# Editing a nanobody against a bacterial histidine triad protein

The target, a bacterial histidine triad nucleotide-binding protein: MCDCIFCKIVKGDIPSPRLYEDENFIVIRDINPLCKVHDLIITKKHIKSVNEIEKEDEKVFASLFTVAKKIAALENMSESGYRVVVNSGKDSGQAVPHFHAHVLGGEDLKGKLQGM

The starting nanobody (VHH): QVQLQESGGGLVQAGSSLRLACAATGSTSSIFYYGWYRQAPGKQRGMVAIIYSDGKIYYADSVKGRFTISRDNAKNTVYLQMNSLKPEDTATYYCHALEVDRVGLDSIYPEYWGQGTQVTVSS

The site ran from a target helix carrying I5 and K8, across loops at D13–P15, I31–L34 and A95–V96, to strands bearing V85, H100, H102 and L104. The binder's CDR1, CDR2 and framework gathered mainly around target D13–P15, while CDR3 stretched from the helix to the strands.

All structures and binding outcomes here came from a model, and none was measured. Numbering is sequential along each chain and follows no antibody scheme. Residues belong to the binder unless marked as the target's. Each mutant was built on, and compared with, the incumbent, the best design so far.

## 1. Y52->F

Removing the hydroxyl from this CDR2 tyrosine was predicted to be harmless, with the mutant ranking about level with the start. Y52 had hydrogen-bonded to the backbone of target P15, which phenylalanine only grazed. That bond therefore seemed dispensable. The starting design remained the incumbent.

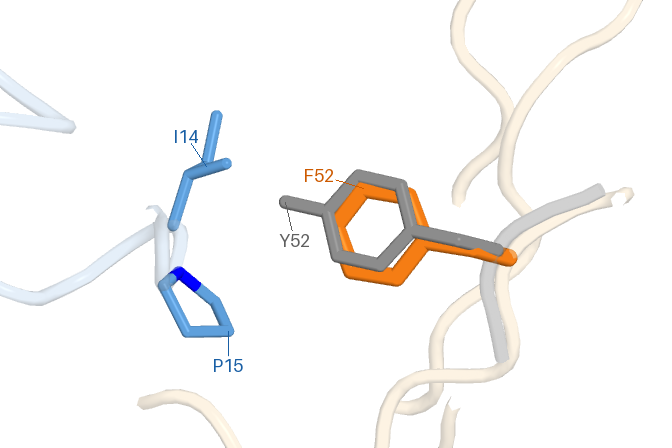
Y52->F beside target I14 and P15, with the old side chain gray, the new one orange and target residues blue. The close-ups each come from a single predicted structure, whose polar contacts are dashed; a bond that most other predictions lack is treated as absent in the text.

## 2. S107->N

The calculation favored S107->N in CDR3, and the mutant became the incumbent. Serine had merely brushed target N32, A95 and V96, whereas asparagine hydrogen-bonded to target D30 and N32. The longer amide probably reached polar partners that the hydroxyl could not, outweighing the packing that L105 lost against target L34 and M116.

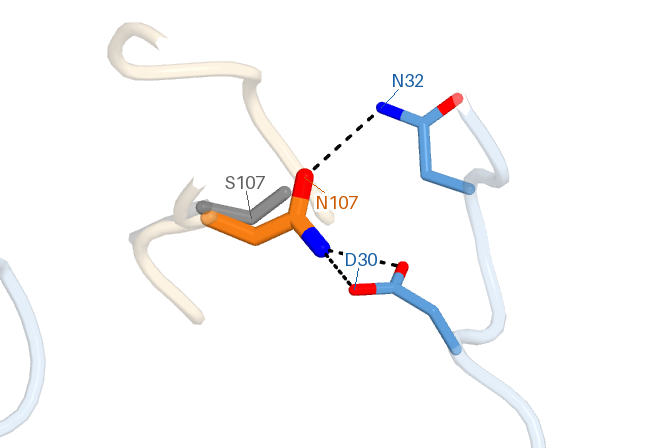
S107->N with target D30 and N32.

## 3. L105->H

With L105->H in CDR3, the design ranked far lower and was dropped. Leucine had rested against target V85, H102 and L104 on the strands. Histidine lay instead against target G115 and M116, bonding to the G115 backbone, and neighboring D106 lost its hydrogen bond to target H102. A polar ring appeared ill suited to this largely hydrophobic patch.

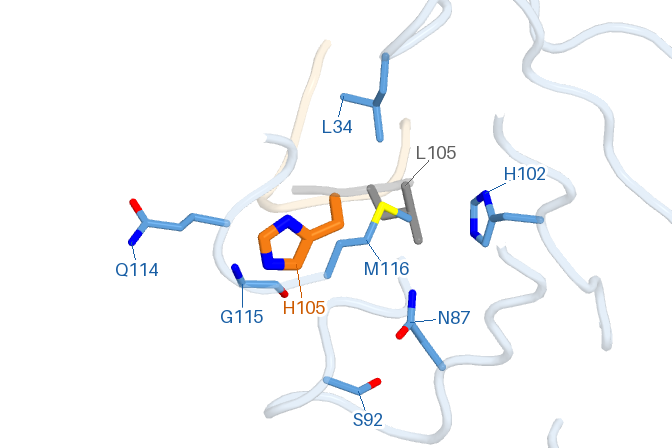
L105->H among target residues including H102, G115 and M116.

## 4. R102->P/V103->P

Placing consecutive prolines in CDR3 was predicted to be very harmful. In the incumbent, R102 had leaned on target L34 and V103 had skimmed target G93. The mutant could not be placed reliably, so no new contacts explained the result. Proline restricts the backbone and may have distorted the loop, but neither edit was tested alone.

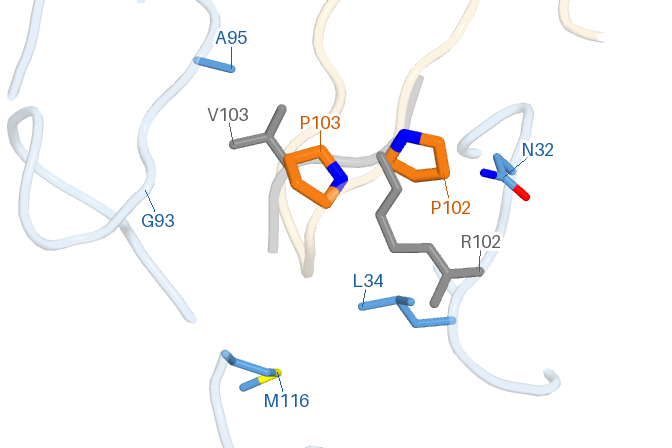
R102->P/V103->P near target N32, L34, G93, A95 and M116.

## 5. D106->Q

D106->Q in CDR3 was strongly disfavored by the calculation. Aspartate had hydrogen-bonded to target H100, H102 and the A95 backbone. Glutamine kept none of these bonds and simply lay against target G93, while L105 left the strands for target L34 and L113. A short carboxylate, a good acceptor for histidine and backbone NH groups, probably helped hold this whole segment in place.

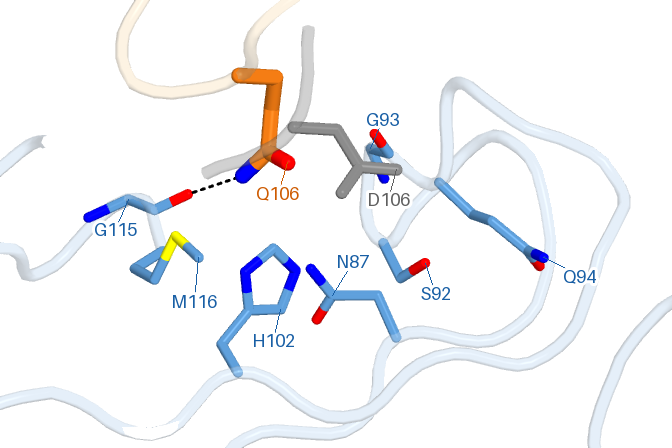
D106->Q with target residues including G93, Q94 and H102.

## 6. D106->S/Y109->W

The CDR3 pair D106->S/Y109->W ranked far below the incumbent. It removed the carboxylate that had engaged the target histidines and enlarged the ring that had sat against target I5 and V96. No dependable binding arrangement emerged, and the cost could not be divided between the edits.

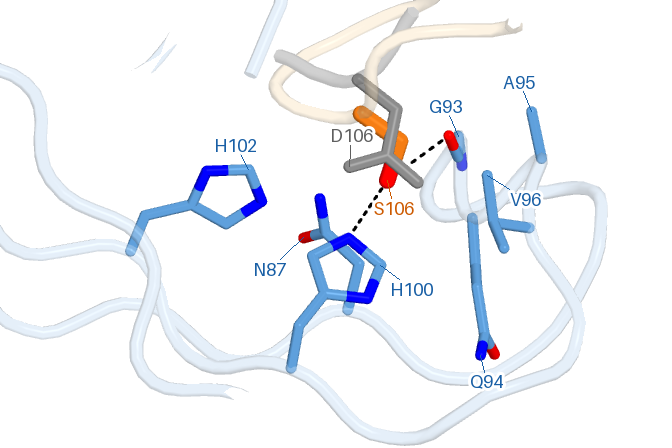
D106->S with target residues including A95, H100 and H102.

## 7. D106->E

Lengthening the CDR3 acid with D106->E was predicted to be harmful, though less so than glutamine had been. Glutamate kept the hydrogen bonds to target H100 and H102 and added one to target N87. However, it gave up target A95 for G93 and Q94, and V100 and N107 lost their hold on target N32. The charge seemed to suit the site, but the extra methylene apparently shifted the loop. Aspartate stayed.

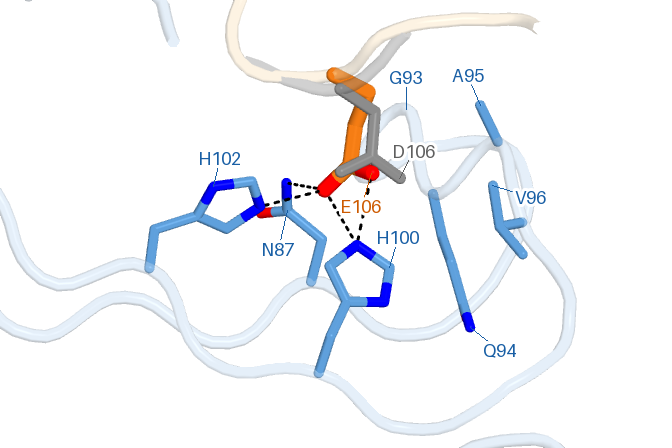
D106->E with target residues including N87, A95, H100 and H102.

## 8. N107->G

The N107->G mutant ranked lower. With no side chain, this CDR3 position lost its hydrogen bonds to target D30 and N32 and only skirted target A95 and V96. New contacts elsewhere, including a bond from D106 to the target V96 backbone, did not compensate. This supported the inference that asparagine's polar reach was useful, although added flexibility may also have hurt.

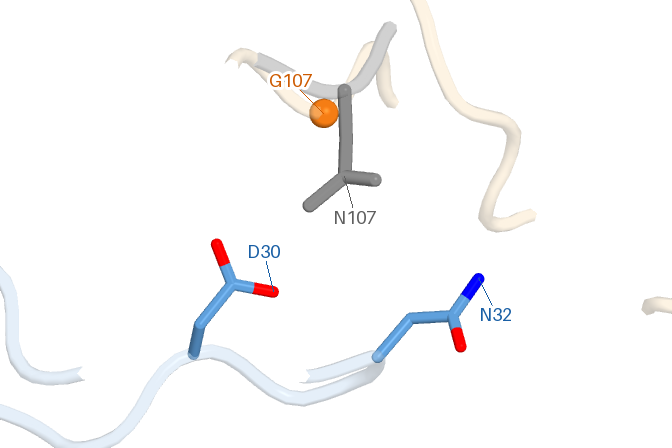
N107->G beside target D30 and N32.

## 9. F32->Q/Y52->T

Together, F32->Q in CDR1 and Y52->T in CDR2 were predicted to be helpful, and both were carried forward. Glutamine lay against target I31 as phenylalanine had. Threonine made no lasting contact, but Y33 took over the hydrogen bond to the target P15 backbone and also packed against that proline, while L98 gained contact with target I14.

The smaller side chains may have let their neighbors settle closer to this loop, though neither edit could be credited alone. The gain came even as N107 lost its bond to target N32, keeping the one to target D30.

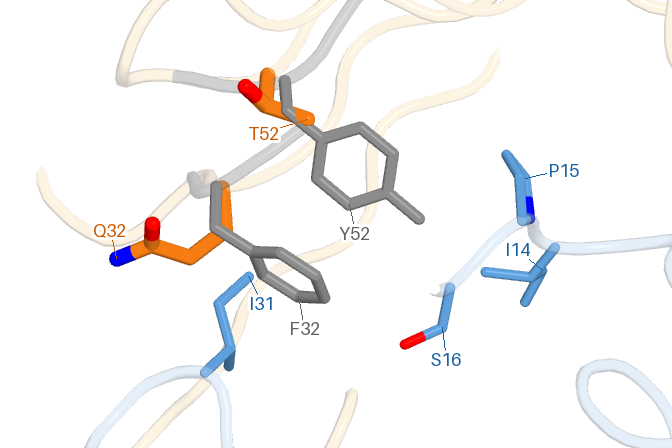
F32->Q/Y52->T with target I14, P15, S16 and I31.

## 10. Q32->L/E111->Q

The calculation strongly disfavored combining Q32->L in CDR1 with E111->Q in CDR3. Leucine preserved the contact with target I31, but the salt bridge from position 111 to target K8 became a hydrogen bond from a neutral amide. Y33 and Y109 also lost packing against target P15 and F6, respectively. The missing charge was a plausible cause, though the pairing left that unproven.

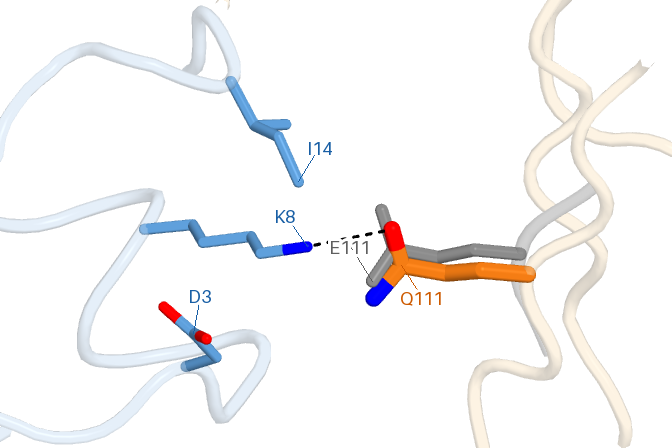
E111->Q near target D3, K8 and I14.

## 11. Y58->L/Y109->V

A much lower ranking followed from Y58->L in CDR2 with Y109->V in CDR3. Y58 had covered target P15, and Y109 had spanned target I5, F6 and V96. Smaller aliphatic side chains may have been unable to replace those broad rings, but the mutant's placement was too uncertain to show what happened at either position.

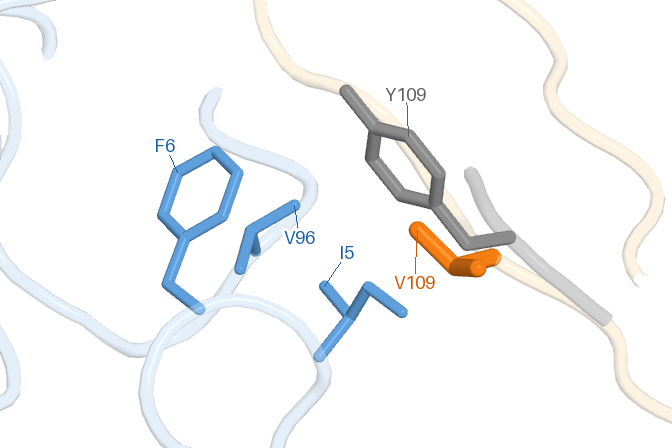
Y109->V laid onto the incumbent's pose, with target I5, F6 and V96.

## 12. Y33->M/I50->N

Y33->M in CDR1 with I50->N in CDR2 ranked higher and became the incumbent. Both new side chains rested against target P15, and Y58 gained contact with target P17. Yet position 33 lost its backbone hydrogen bond to target P15 and its packing against target I14 and I31, while L98 drew back from target I5 and I14. The contacts did not readily explain the gain or assign it to either edit.

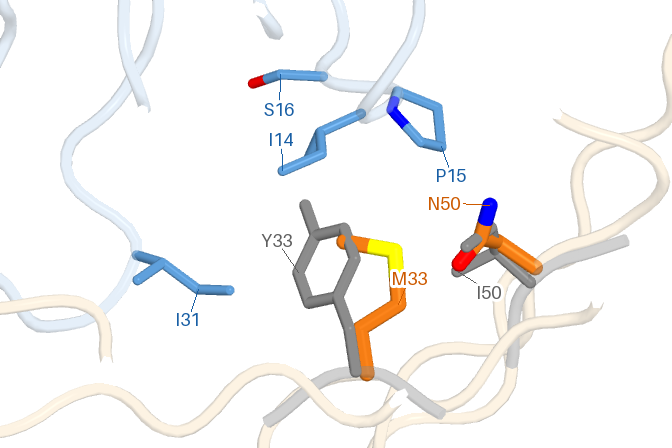
Y33->M/I50->N with target I14, P15, S16 and I31.

## 13. G104->E

G104->E in CDR3 was predicted to be very harmful. Glycine had made only glancing contact with target L34 and M116, and the mutant yielded no trustworthy complex to inspect. With so little direct contact to lose, glycine's value may have lain in its small size or its backbone freedom just ahead of L105 and D106.

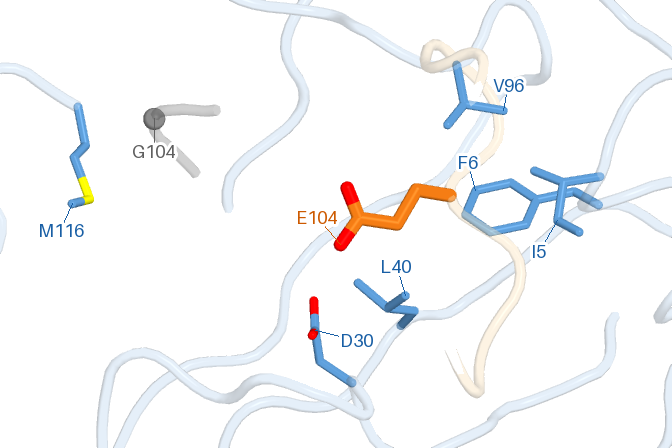
G104->E laid onto the incumbent's pose, with target residues including D30, V96 and M116.

## 14. M33->R/I108->T

The mutant carrying M33->R in CDR1 and I108->T in CDR3 was disfavored by the calculation. Arginine regained packing against target I14 and the hydrogen bond to the target P15 backbone, but Y58 lost target P17. Threonine, like isoleucine, hardly met target A95. Restoring the backbone bond thus did not guarantee a gain, and the source of the loss remained unclear.

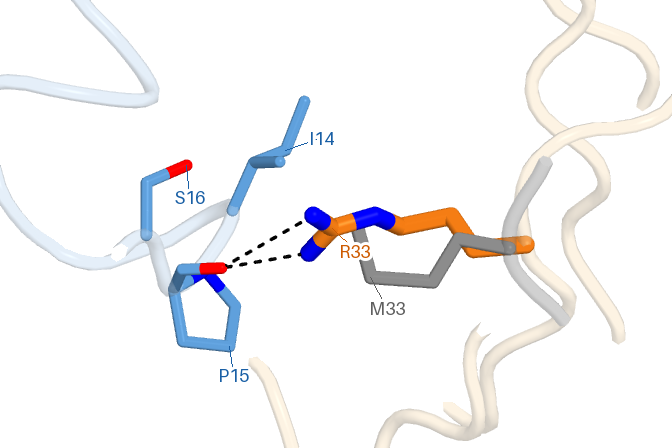
M33->R beside target I14, P15 and S16.

## 15. L98->K

L98->K, near the start of CDR3, ranked far lower. Leucine had sat at the fringe of target I5 and I14, and the model found no convincing placement for the mutant. A charge beside those hydrophobic residues may have been costly, or the edit may have disturbed the base of the loop.

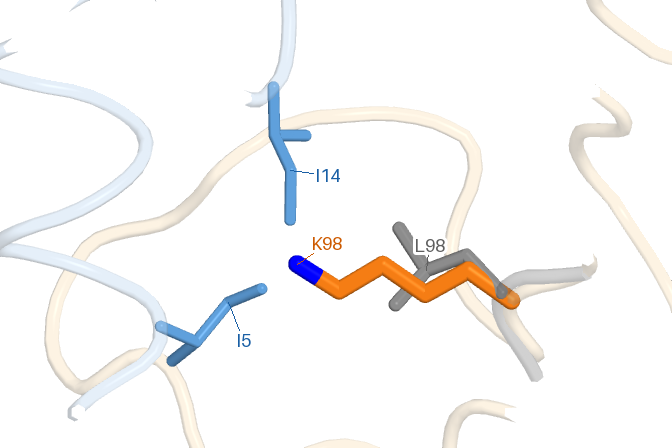
L98->K laid onto the incumbent's pose, with target I5 and I14.

## 16. E111->Y

The single CDR3 edit E111->Y was heavily disfavored by the calculation. Tyrosine lay against target K8 but could not replace glutamate's salt bridge, and new contacts from D106 to target Q94 and V96 did not make up the difference. Taken with the mutant containing E111->Q, this suggested that the lysine needed a negatively charged partner.

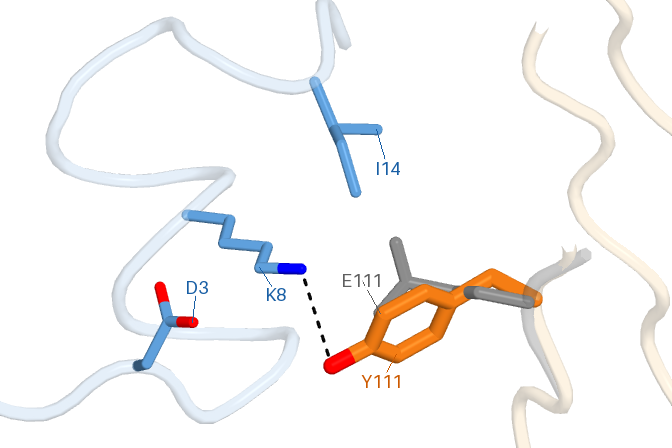
E111->Y with target D3, K8 and I14.

## 17. D106->L

Replacing the CDR3 aspartate with leucine was predicted to be severely harmful. Although similar in shape, the leucine side chain could not hydrogen-bond to target A95, H100 or H102, and it lay against target G93 and M116 instead. L105 lost target V85 and H102, and R102 lost the salt bridge it had by then formed with target D30. As with glutamine, removing the carboxylate seemed to unseat its neighbors.

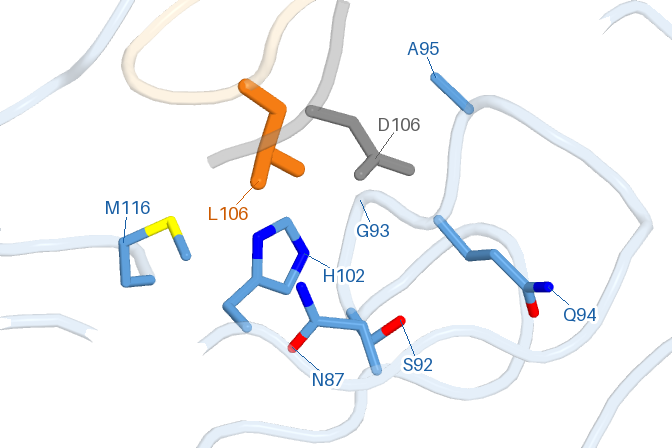
D106->L among target residues including G93, A95, H102 and M116.

## 18. L105->Y/N107->H

The CDR3 mutant L105->Y/N107->H ranked far beneath the incumbent. Tyrosine left leucine's patch on the strands for target Q114, G115 and M116. H107 still bonded to target D30 and added the target N32 backbone, but R102 lost its salt bridge and D106 its bond to target H102. The resemblance to L105->H pointed toward the ring at 105, without ruling out a cost from H107.

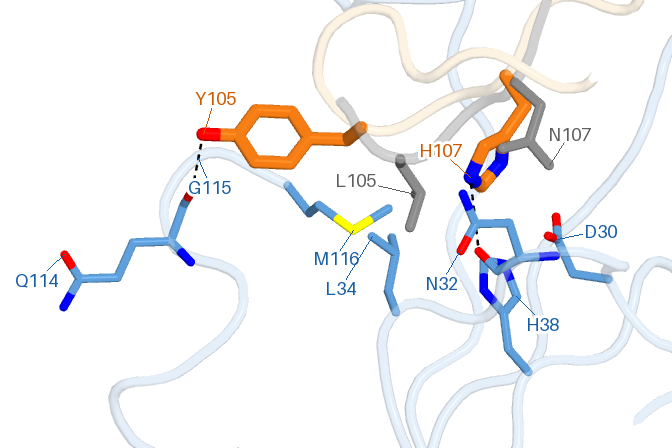
L105->Y/N107->H with target residues including D30, N32, Q114 and M116.

## 19. G104->R

The calculation strongly disfavored G104->R in CDR3. Arginine passed loosely by target L34, D91–G93, G115 and M116 without forming a firm interaction, so the contacts explained little. Because long side chains of either charge fared badly here, limited room or a need for glycine's flexibility seemed likelier than an electrostatic cause.

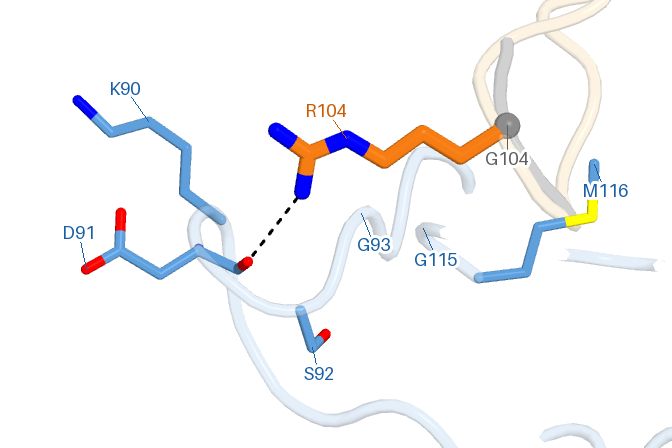
G104->R near target residues including D91, S92, G93 and M116.

## The final design and what the target favored

Mutant 12 was the best overall and ranked far higher than the start, with a confidently predicted interface. It carried F32->Q/Y33->M/I50->N/Y52->T/S107->N.

Final sequence: QVQLQESGGGLVQAGSSLRLACAATGSTSSIQMYGWYRQAPGKQRGMVANITSDGKIYYADSVKGRFTISRDNAKNTVYLQMNSLKPEDTATYYCHALEVDRVGLDNIYPEYWGQGTQVTVSS

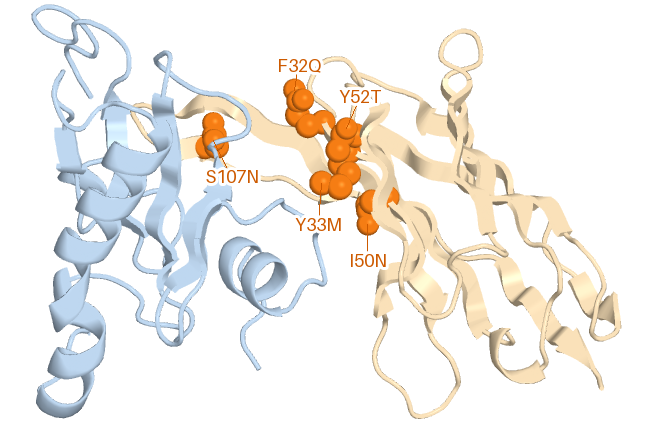
The whole final complex, with the target pale blue, the binder pale orange and side chains that differ from the start as orange spheres.

The predictions favored a closely fitted CDR3. They preferred glycine at 104, an aliphatic leucine at 105 against target V85, H102 and L104, and a short acid at 106 linking target H100 and H102 with the target A95 backbone. Asparagine at 107 supplied a hydrogen bond to target D30, and an acid at 111 paired with target K8. R102 bridged to target D30 and Y109 covered target I5, F6 and V96, though these positions were edited only in combination with others.

CDR1 and CDR2 allowed more change. Paired edits toward smaller side chains were favored there, leaving Q32 against target I31 and M33, N50 and Y58 around target P15, while the unedited framework residue Y37 bonded to the target D13 backbone.

The predictions argued against long side chains at 104, rings at 105, a neutral or longer residue at 106, lysine at 98, paired prolines at 102 and 103, and loss of the charge at 111. New contacts nearby did not compensate when L105 or D106 was drawn away from the target's strands.